# Antibody variants against small ribosomal subunit protein bS16c

Our target was the eukaryotic small ribosomal subunit protein bS16c: MLKLRLKRCGRKKQPFYKIVVMNANSRRDGFAIEELGFYNPLNKTFKINKGRTIYRLKQGVQPTATLIDLLKKVNILTTPNIK

Our starting antibody Fv, numbered sequentially along its heavy (H:) and light (L:) chains, was: VH: DVQLQESGPSLVKPSQTLSLTCSVTGDSITKGYWSWIRKFPGNRLEYMGYVIYQGYANYNPSLKSRISITRDTSKNQYYLDLNSVTTEDTATYYCANGHGEYWGQGTLVTVSA VL: DIVLTQSPATLSVTPGNSVSLSCRASQSVDSNLHWYQQKSHESPRLLIKYVSQSLSGIPSRFSGSGSGTDFTLSINSVETEDFGMYFCQQDLDMPFTFGGGTKLEIK

The predicted pose of the binder on its target:
Amino acid sequence: MLKLRLKRCGRKKQPFYKIVVMNANSRRDGFAIEELGFYNPLNKTFKINKGRTIYRLKQGVQPTATLIDLLKKVNILTTPNIK
Amino acid sequence: DVQLQESGPSLVKPSQTLSLTCSVTGDSITKGYWSWIRKFPGNRLEYMGYVIYQGYANYNPSLKSRISITRDTSKNQYYLDLNSVTTEDTATYYCANGHGEYWGQGTLVTVSA
Amino acid sequence: DIVLTQSPATLSVTPGNSVSLSCRASQSVDSNLHWYQQKSHESPRLLIKYVSQSLSGIPSRFSGSGSGTDFTLSINSVETEDFGMYFCQQDLDMPFTFGGGTKLEIK
């Protein structure tokens, strides 16, 4: 099972996240199958490769709740319509 | 062997809701994303939207006020609801997997008084 | 919206000859460009994904090339079974869009 998630990187006092595809069942050494972008939690900025993200979603990669929120911001996902 | 099949009414009156079902066999809809596409008379294709894992979706902005795409994983089916239809919604409706490798046969829906 | 413009609208060819079909995007779609064939009374059939990636079960006479905004589907030595409609499609930004199509017909 592949997941789309944040992977903590950066220095101890300057946390930084990569947006990555990882195997949920294989957690050795935090190996990322693909890096799709980054997220800076201090100023809430981020960048994501939309084309590769769409490709991975088509393959069945499962985004975490945090990634769902980011995917809404880049118009890959949206809120439900009203009836 | 993956197969998709559309089902639903072939005739809908203006202002009603068009409701279609895509039944999927040979794969699970709990992964990937699952699409609805329609073809108008005159060979124009329009991508309507998709639903992904956990039921999140995205839609063509031109349809966003009227469209809903949902799923039922226990039945391995996903659905299209298009509200307030007009004769301009007359088209052949297809369901397809996210990669576009598997498509349903298509179902013609006519919107007429 | 990203507009995909296909040319020519109709392409007449004698079987055995080779042809190229053009798809131009109004802005870059990176590599998120796919080609479909649709024959009368059939569902679309994916021929080429991500510009140039072949698929199992698709004859090797079909190939794709291009980048950014300019894309080409090539059919080497057209066969009678190849006649029908051809569409390009982008899936980079919603709304995902299709081109207007090229009709391939016997000359």

All the structures and outcomes here came from a prediction model, and real binding may differ.

## H:I52Y

We begin in CDR-H2, where H:I52Y gave a complex predicted to be less tight than the template, our best design so far. H:Ile52 had rested against the target's Leu77. Tyrosine kept that contact, reached Leu57 and Pro63, and hydrogen-bonded to the Val61 backbone. But H:Tyr59 lost Thr78, so the larger ring may have displaced the loop.

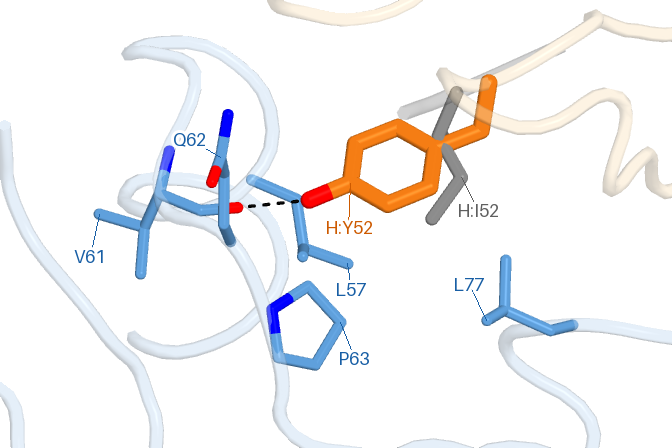
H:I52Y near Leu57, Val61, Gln62, Pro63 and Leu77, with the old side chain gray, the new one orange and the target blue. These views use one predicted model apiece and draw its polar contacts as dashes; a bond that most other predictions lack is treated as absent in the text.

## H:I52A

In the model, H:I52A seemed to bind less strongly than the template. Alanine only grazed Leu77. Although H:Tyr53 gained Ile68, H:Asn58 stopped packing against Ile76 and H:Tyr59 against Thr78, suggesting a looser fit further along the loop.

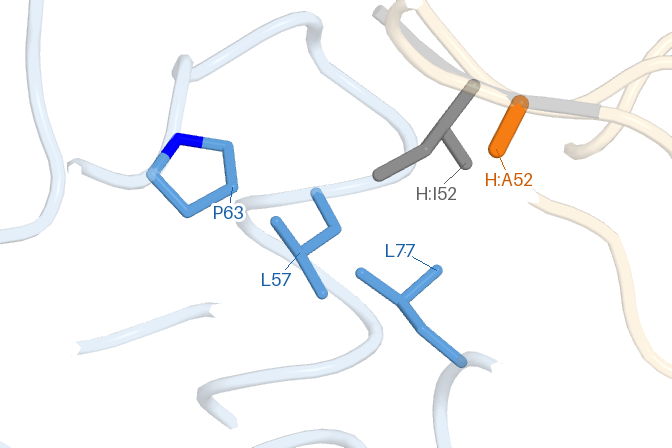
H:I52A beside Leu57, Pro63 and Leu77.

## H:G98F

Over in CDR-H3, H:G98F was predicted to reduce affinity sharply. The glycine backbone had hydrogen-bonded to the target's Lys58; with phenylalanine, no reliable complex emerged. Perhaps there was too little room for a side chain.

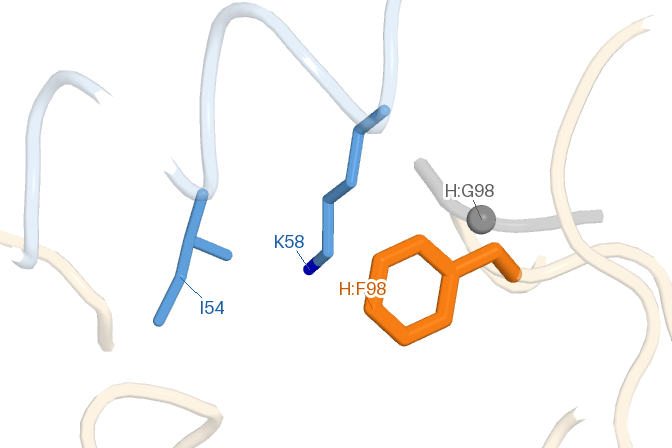
H:G98F beside Ile54 and Lys58.

## H:Y33P and H:Y59I

With H:Y33P and H:Y59I installed, we had a predicted inferior binder. In CDR-H1, proline kept the tyrosine's contacts with Leu57 and Lys58 but lost Ile54. In CDR-H2, isoleucine gave up Asn81 and scarcely reached Thr78. New contacts formed at Pro63, while the salt bridge from L:Asp93 to Lys50 and hydrogen bonds to the Asn75 and Ile76 backbone disappeared. We could not separate the mutations' effects.

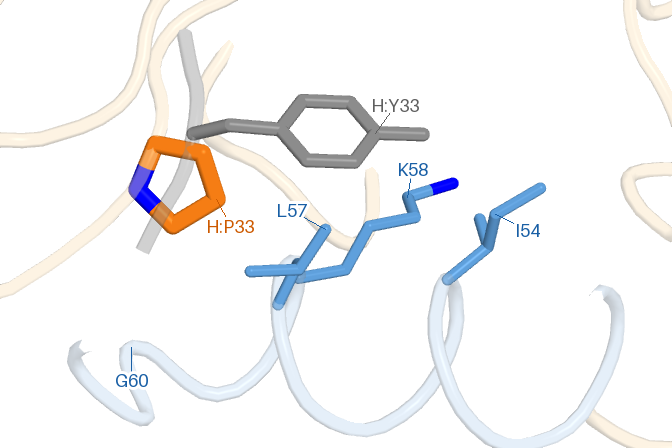
H:Y33P near Ile54, Leu57, Lys58 and Gly60.

## H:I52R

The H:I52R complex was predicted to be far less tight than the template, and could not be modelled with confidence. A long, charged arginine was probably a poor match for the nonpolar surface around Leu77, where isoleucine had sat.

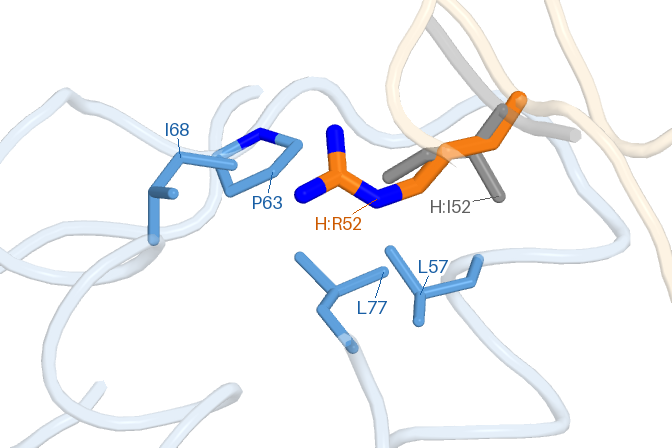
H:I52R laid onto the template's pose, near Leu57, Pro63, Ile68 and Leu77.

## H:N58D

The CDR-H2 variant H:N58D appeared to bind much less strongly in the model, with no dependable pose. The asparagine had nestled against Ile76, Leu77 and Thr78, hydrogen-bonding to the backbone of Asn75 and Ile76. Aspartate has a similar shape, but its side chain cannot donate hydrogen bonds, and facing backbone carbonyls with a negative charge would likely be costly.

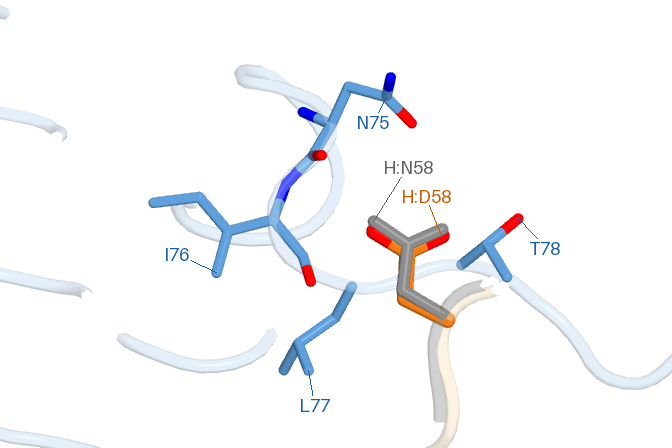
H:N58D laid onto the template's pose, beside Asn75, Ile76, Leu77 and Thr78.

## H:Y50F and H:I52F

Incorporating H:Y50F and H:I52F lowered the expected affinity steeply. This CDR-H2 pair removed the hydroxyl that had bonded to the Ile76 backbone and put a ring where isoleucine had met Leu77. Without a trustworthy pose, we could not tell from this variant which change mattered.

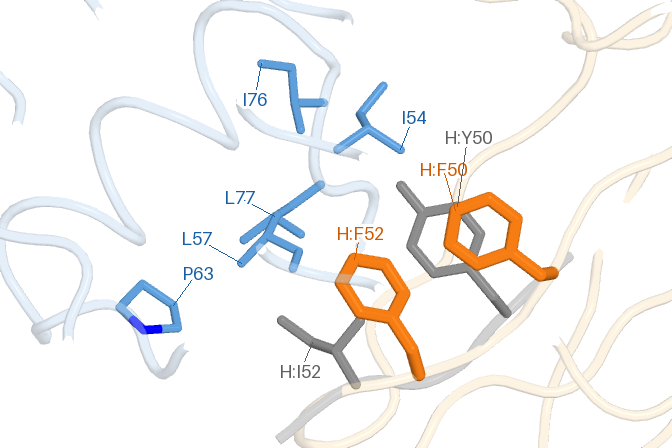
H:Y50F and H:I52F near Ile54, Leu57, Pro63, Ile76 and Leu77.

## H:G98N

With H:G98N, the prediction was a far inferior binder. Asparagine lay against Lys58 and hydrogen-bonded to its backbone, replacing the bond from glycine's own backbone. Those contacts hardly explained the drop. Since phenylalanine had also fared badly, the loop may need glycine's small size or unusual backbone freedom.

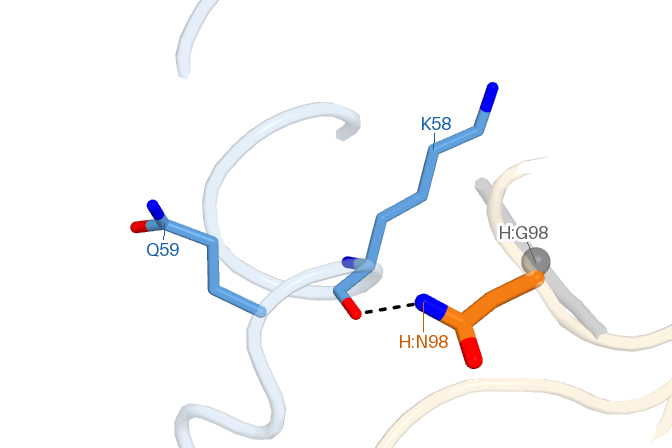
H:G98N beside Lys58 and Gln59.

## L:L92G

Turning to CDR-L3, the L:L92G complex was predicted to be about as tight as the template, which we kept. Leucine had leaned on Lys50, whereas glycine only brushed Lys50, Gly51 and Ile54. Some heavy-chain contacts shifted around Asn75, Asn81 and Lys83. The leucine apparently contributed little.

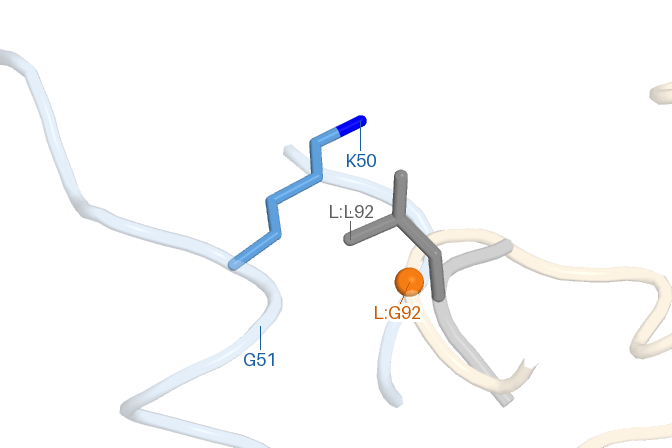
L:L92G beside Lys50 and Gly51.

## H:Y33E and H:N58D

The variant combining H:Y33E and H:N58D seemed, by prediction, to bind far less strongly and had no credible pose. Glutamate replaced a ring that had covered Ile54, Leu57 and Lys58. But H:N58D alone had already caused a large drop, so we learned little about the glutamate.

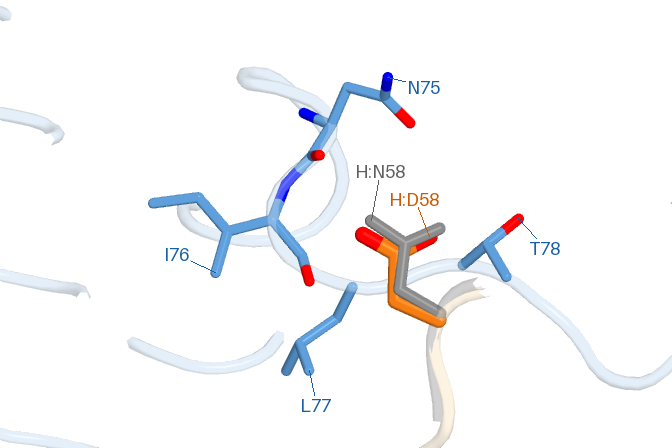
H:N58D laid onto the template's pose, with Asn75, Ile76, Leu77 and Thr78.

## H:Y50F

Incorporating H:Y50F alone was predicted to boost affinity, and this variant became the template. The hydrogen bond to the Ile76 backbone went, and the ring packed against Leu77 instead. H:Asn58 gained a hydrogen bond to Asn75, while H:Tyr59 and the framework's H:Ser68 bonded to the Asn81 backbone. A nonpolar ring may simply have suited the leucine better. Looking back, this implicated H:I52F in the earlier pair's decline.

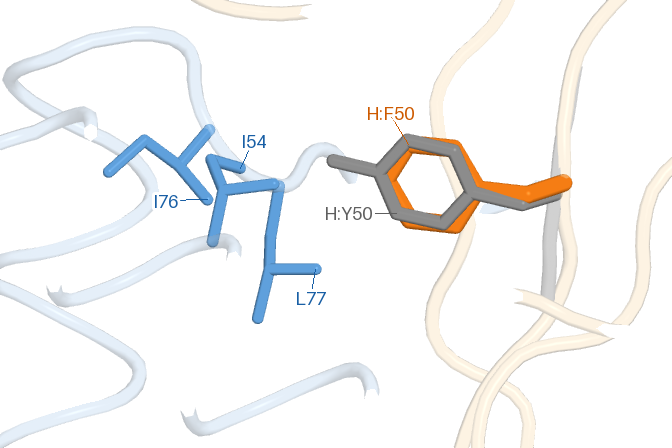
H:Y50F beside Ile54, Ile76 and Leu77.

## H:H99F

With H:H99F installed in CDR-H3, we had a predicted superior binder, and carried it forward. Histidine had touched Tyr55 and Lys58 and hydrogen-bonded to the Lys58 backbone. Phenylalanine gave up that bond, kept the packing and extended it to Gln59, although H:Tyr59 lost Pro80. Covering this patch with a hydrophobic ring plausibly outweighed the lost bond.

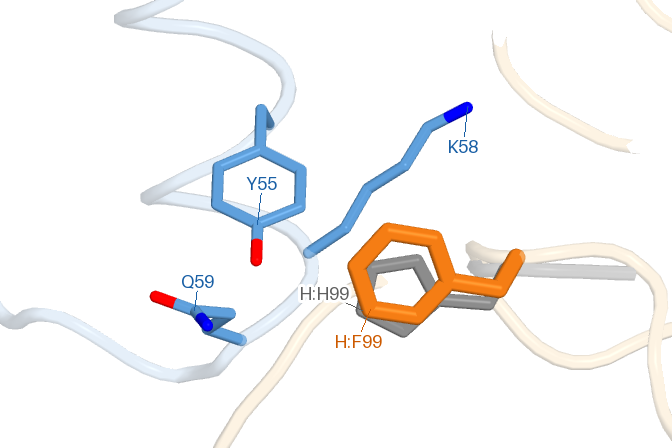
H:H99F beside Tyr55, Lys58 and Gln59.

## H:T30Q and L:N32R

The complex carrying H:T30Q and L:N32R was computed to be less tight than the template. In CDR-H1, glutamine barely reached Gln62, just like threonine. In CDR-L1, arginine pressed against Gly51, which asparagine had only skimmed. These contacts did not explain the loss, though added positive charge might be unwelcome on this basic helix.

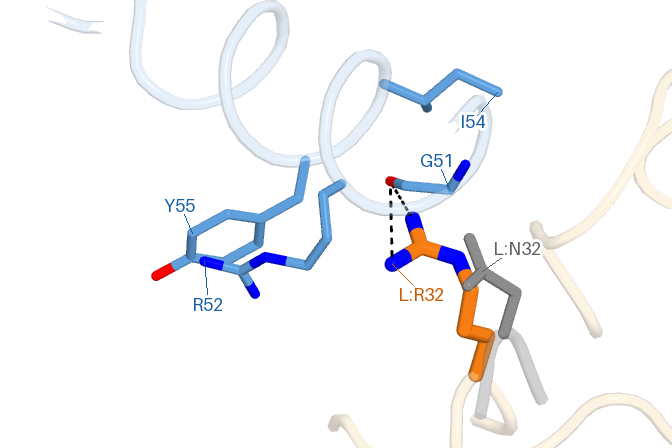
L:N32R near Gly51, Arg52, Ile54 and Tyr55.

## L:Y50H and L:D91N

Together, L:Y50H and L:D91N appeared to bind much less strongly in the model, which could not place the antibody confidently. In CDR-L2, L:Tyr50 had packed against Tyr55; in CDR-L3, L:Asp91 had formed a salt bridge with Lys58. Shrinking the ring, removing the charge, or both could have been responsible.

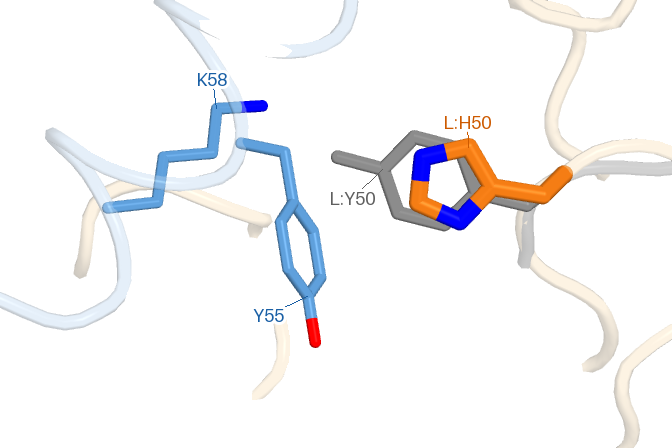
L:Y50H laid onto the template's pose, beside Tyr55 and Lys58.

## H:Y33L and H:I52G

Incorporating H:Y33L and H:I52G raised the expected affinity, giving us a new template. Leucine preserved the tyrosine's contacts with Leu57 and Lys58, while glycine left Leu77 and made no lasting contact. H:Tyr53 now met Pro63 and Ile68, and H:Ala57 met Pro80, although H:Asn58 lost Leu77 and H:Tyr59 lost Thr78.

Perhaps the smaller residues let CDR-H2 settle differently. But alanine at H:52 had fared worse in the starting design, so small size alone was no explanation, and neither mutation was tested separately.

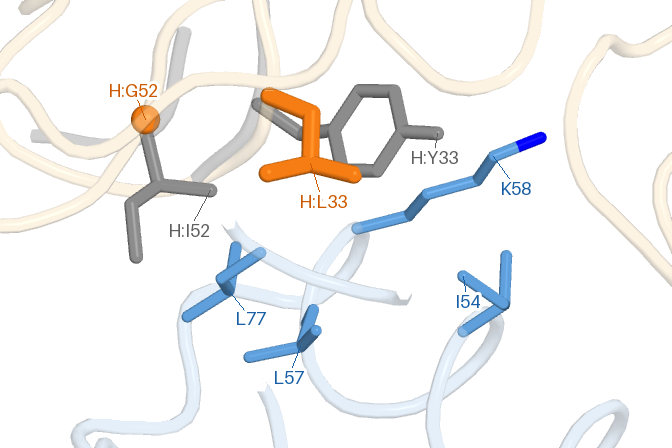
H:Y33L and H:I52G near Ile54, Leu57, Lys58 and Leu77.

## L:D91Y and L:L92N

With L:D91Y and L:L92N installed, the prediction was an inferior binder. Tyrosine traded the Lys58 salt bridge for packing against Gly51, Ile54 and Tyr55; asparagine, like leucine, stayed at the fringe of Lys50 and Gly51. L:Tyr50 gained Arg52 and L:Gln53 hydrogen-bonded to Tyr55, but H:Asn58 stopped packing against Ile76. Since L:92 had tolerated glycine, the missing salt bridge was the likelier cause.

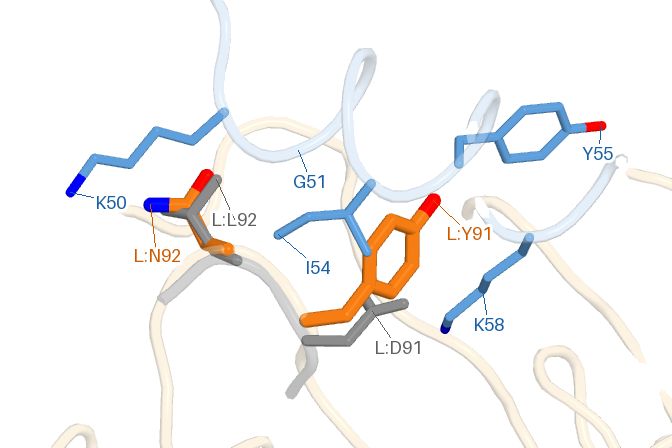
L:D91Y and L:L92N near Lys50, Gly51, Ile54, Tyr55 and Lys58.

## What this target wants from a binder

Our best design carried H:Y33L, H:Y50F, H:I52G and H:H99F. It had a confidently modelled interface and was predicted to bind far better than the start.

Its sequence was: VH: DVQLQESGPSLVKPSQTLSLTCSVTGDSITKGLWSWIRKFPGNRLEYMGFVGYQGYANYNPSLKSRISITRDTSKNQYYLDLNSVTTEDTATYYCANGFGEYWGQGTLVTVSA VL: DIVLTQSPATLSVTPGNSVSLSCRASQSVDSNLHWYQQKSHESPRLLIKYVSQSLSGIPSRFSGSGSGTDFTLSINSVETEDFGMYFCQQDLDMPFTFGGGTKLEIK

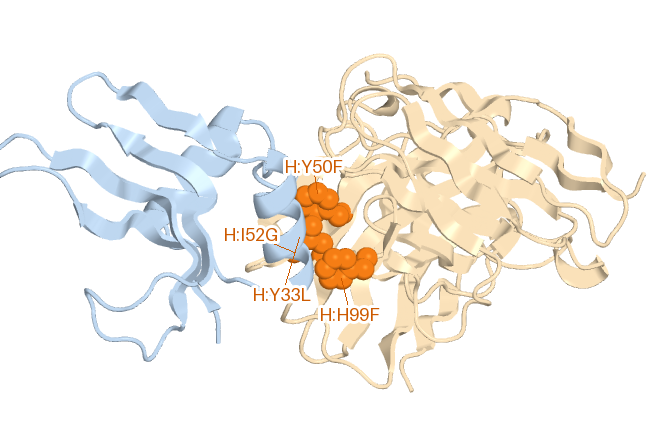
The final complex, with the target pale blue, the binder pale orange and the changed side chains as orange spheres.

So what did the predictions favor? Along the target's helix from Lys50 to Gln59, they favored acidic partners for the lysines, L:Asp93 for Lys50 and L:Asp91 for Lys58, surrounded by hydrophobic packing. H:Leu33 covered Leu57 and Lys58, L:Phe96 met Ile54, and H:Phe99 and L:Tyr50 met Tyr55. Only glycine was favored at H:98, where the backbone bonded to Lys58.

Around Ile68 and the loop from Asn75 to Asn81, they favored aromatic packing and backbone hydrogen bonds. H:Phe50 and H:Tyr56 lay against Leu77, and H:Tyr53 against Gln62, Pro63 and Ile68. H:Asn58 supplied a neutral amide to Asn75 and Ile76, H:Ala57 paired backbones with Thr78, and H:Tyr59 and the nearby framework held Asn81.

The predictions argued against bulk or positive charge at H:52, where glycine was favored only in a design that also carried H:Leu33. They also disfavored aspartate at H:58, side chains at H:98 and, less certainly, losing the charge at L:91. Extra contacts alone did not guarantee a better prediction.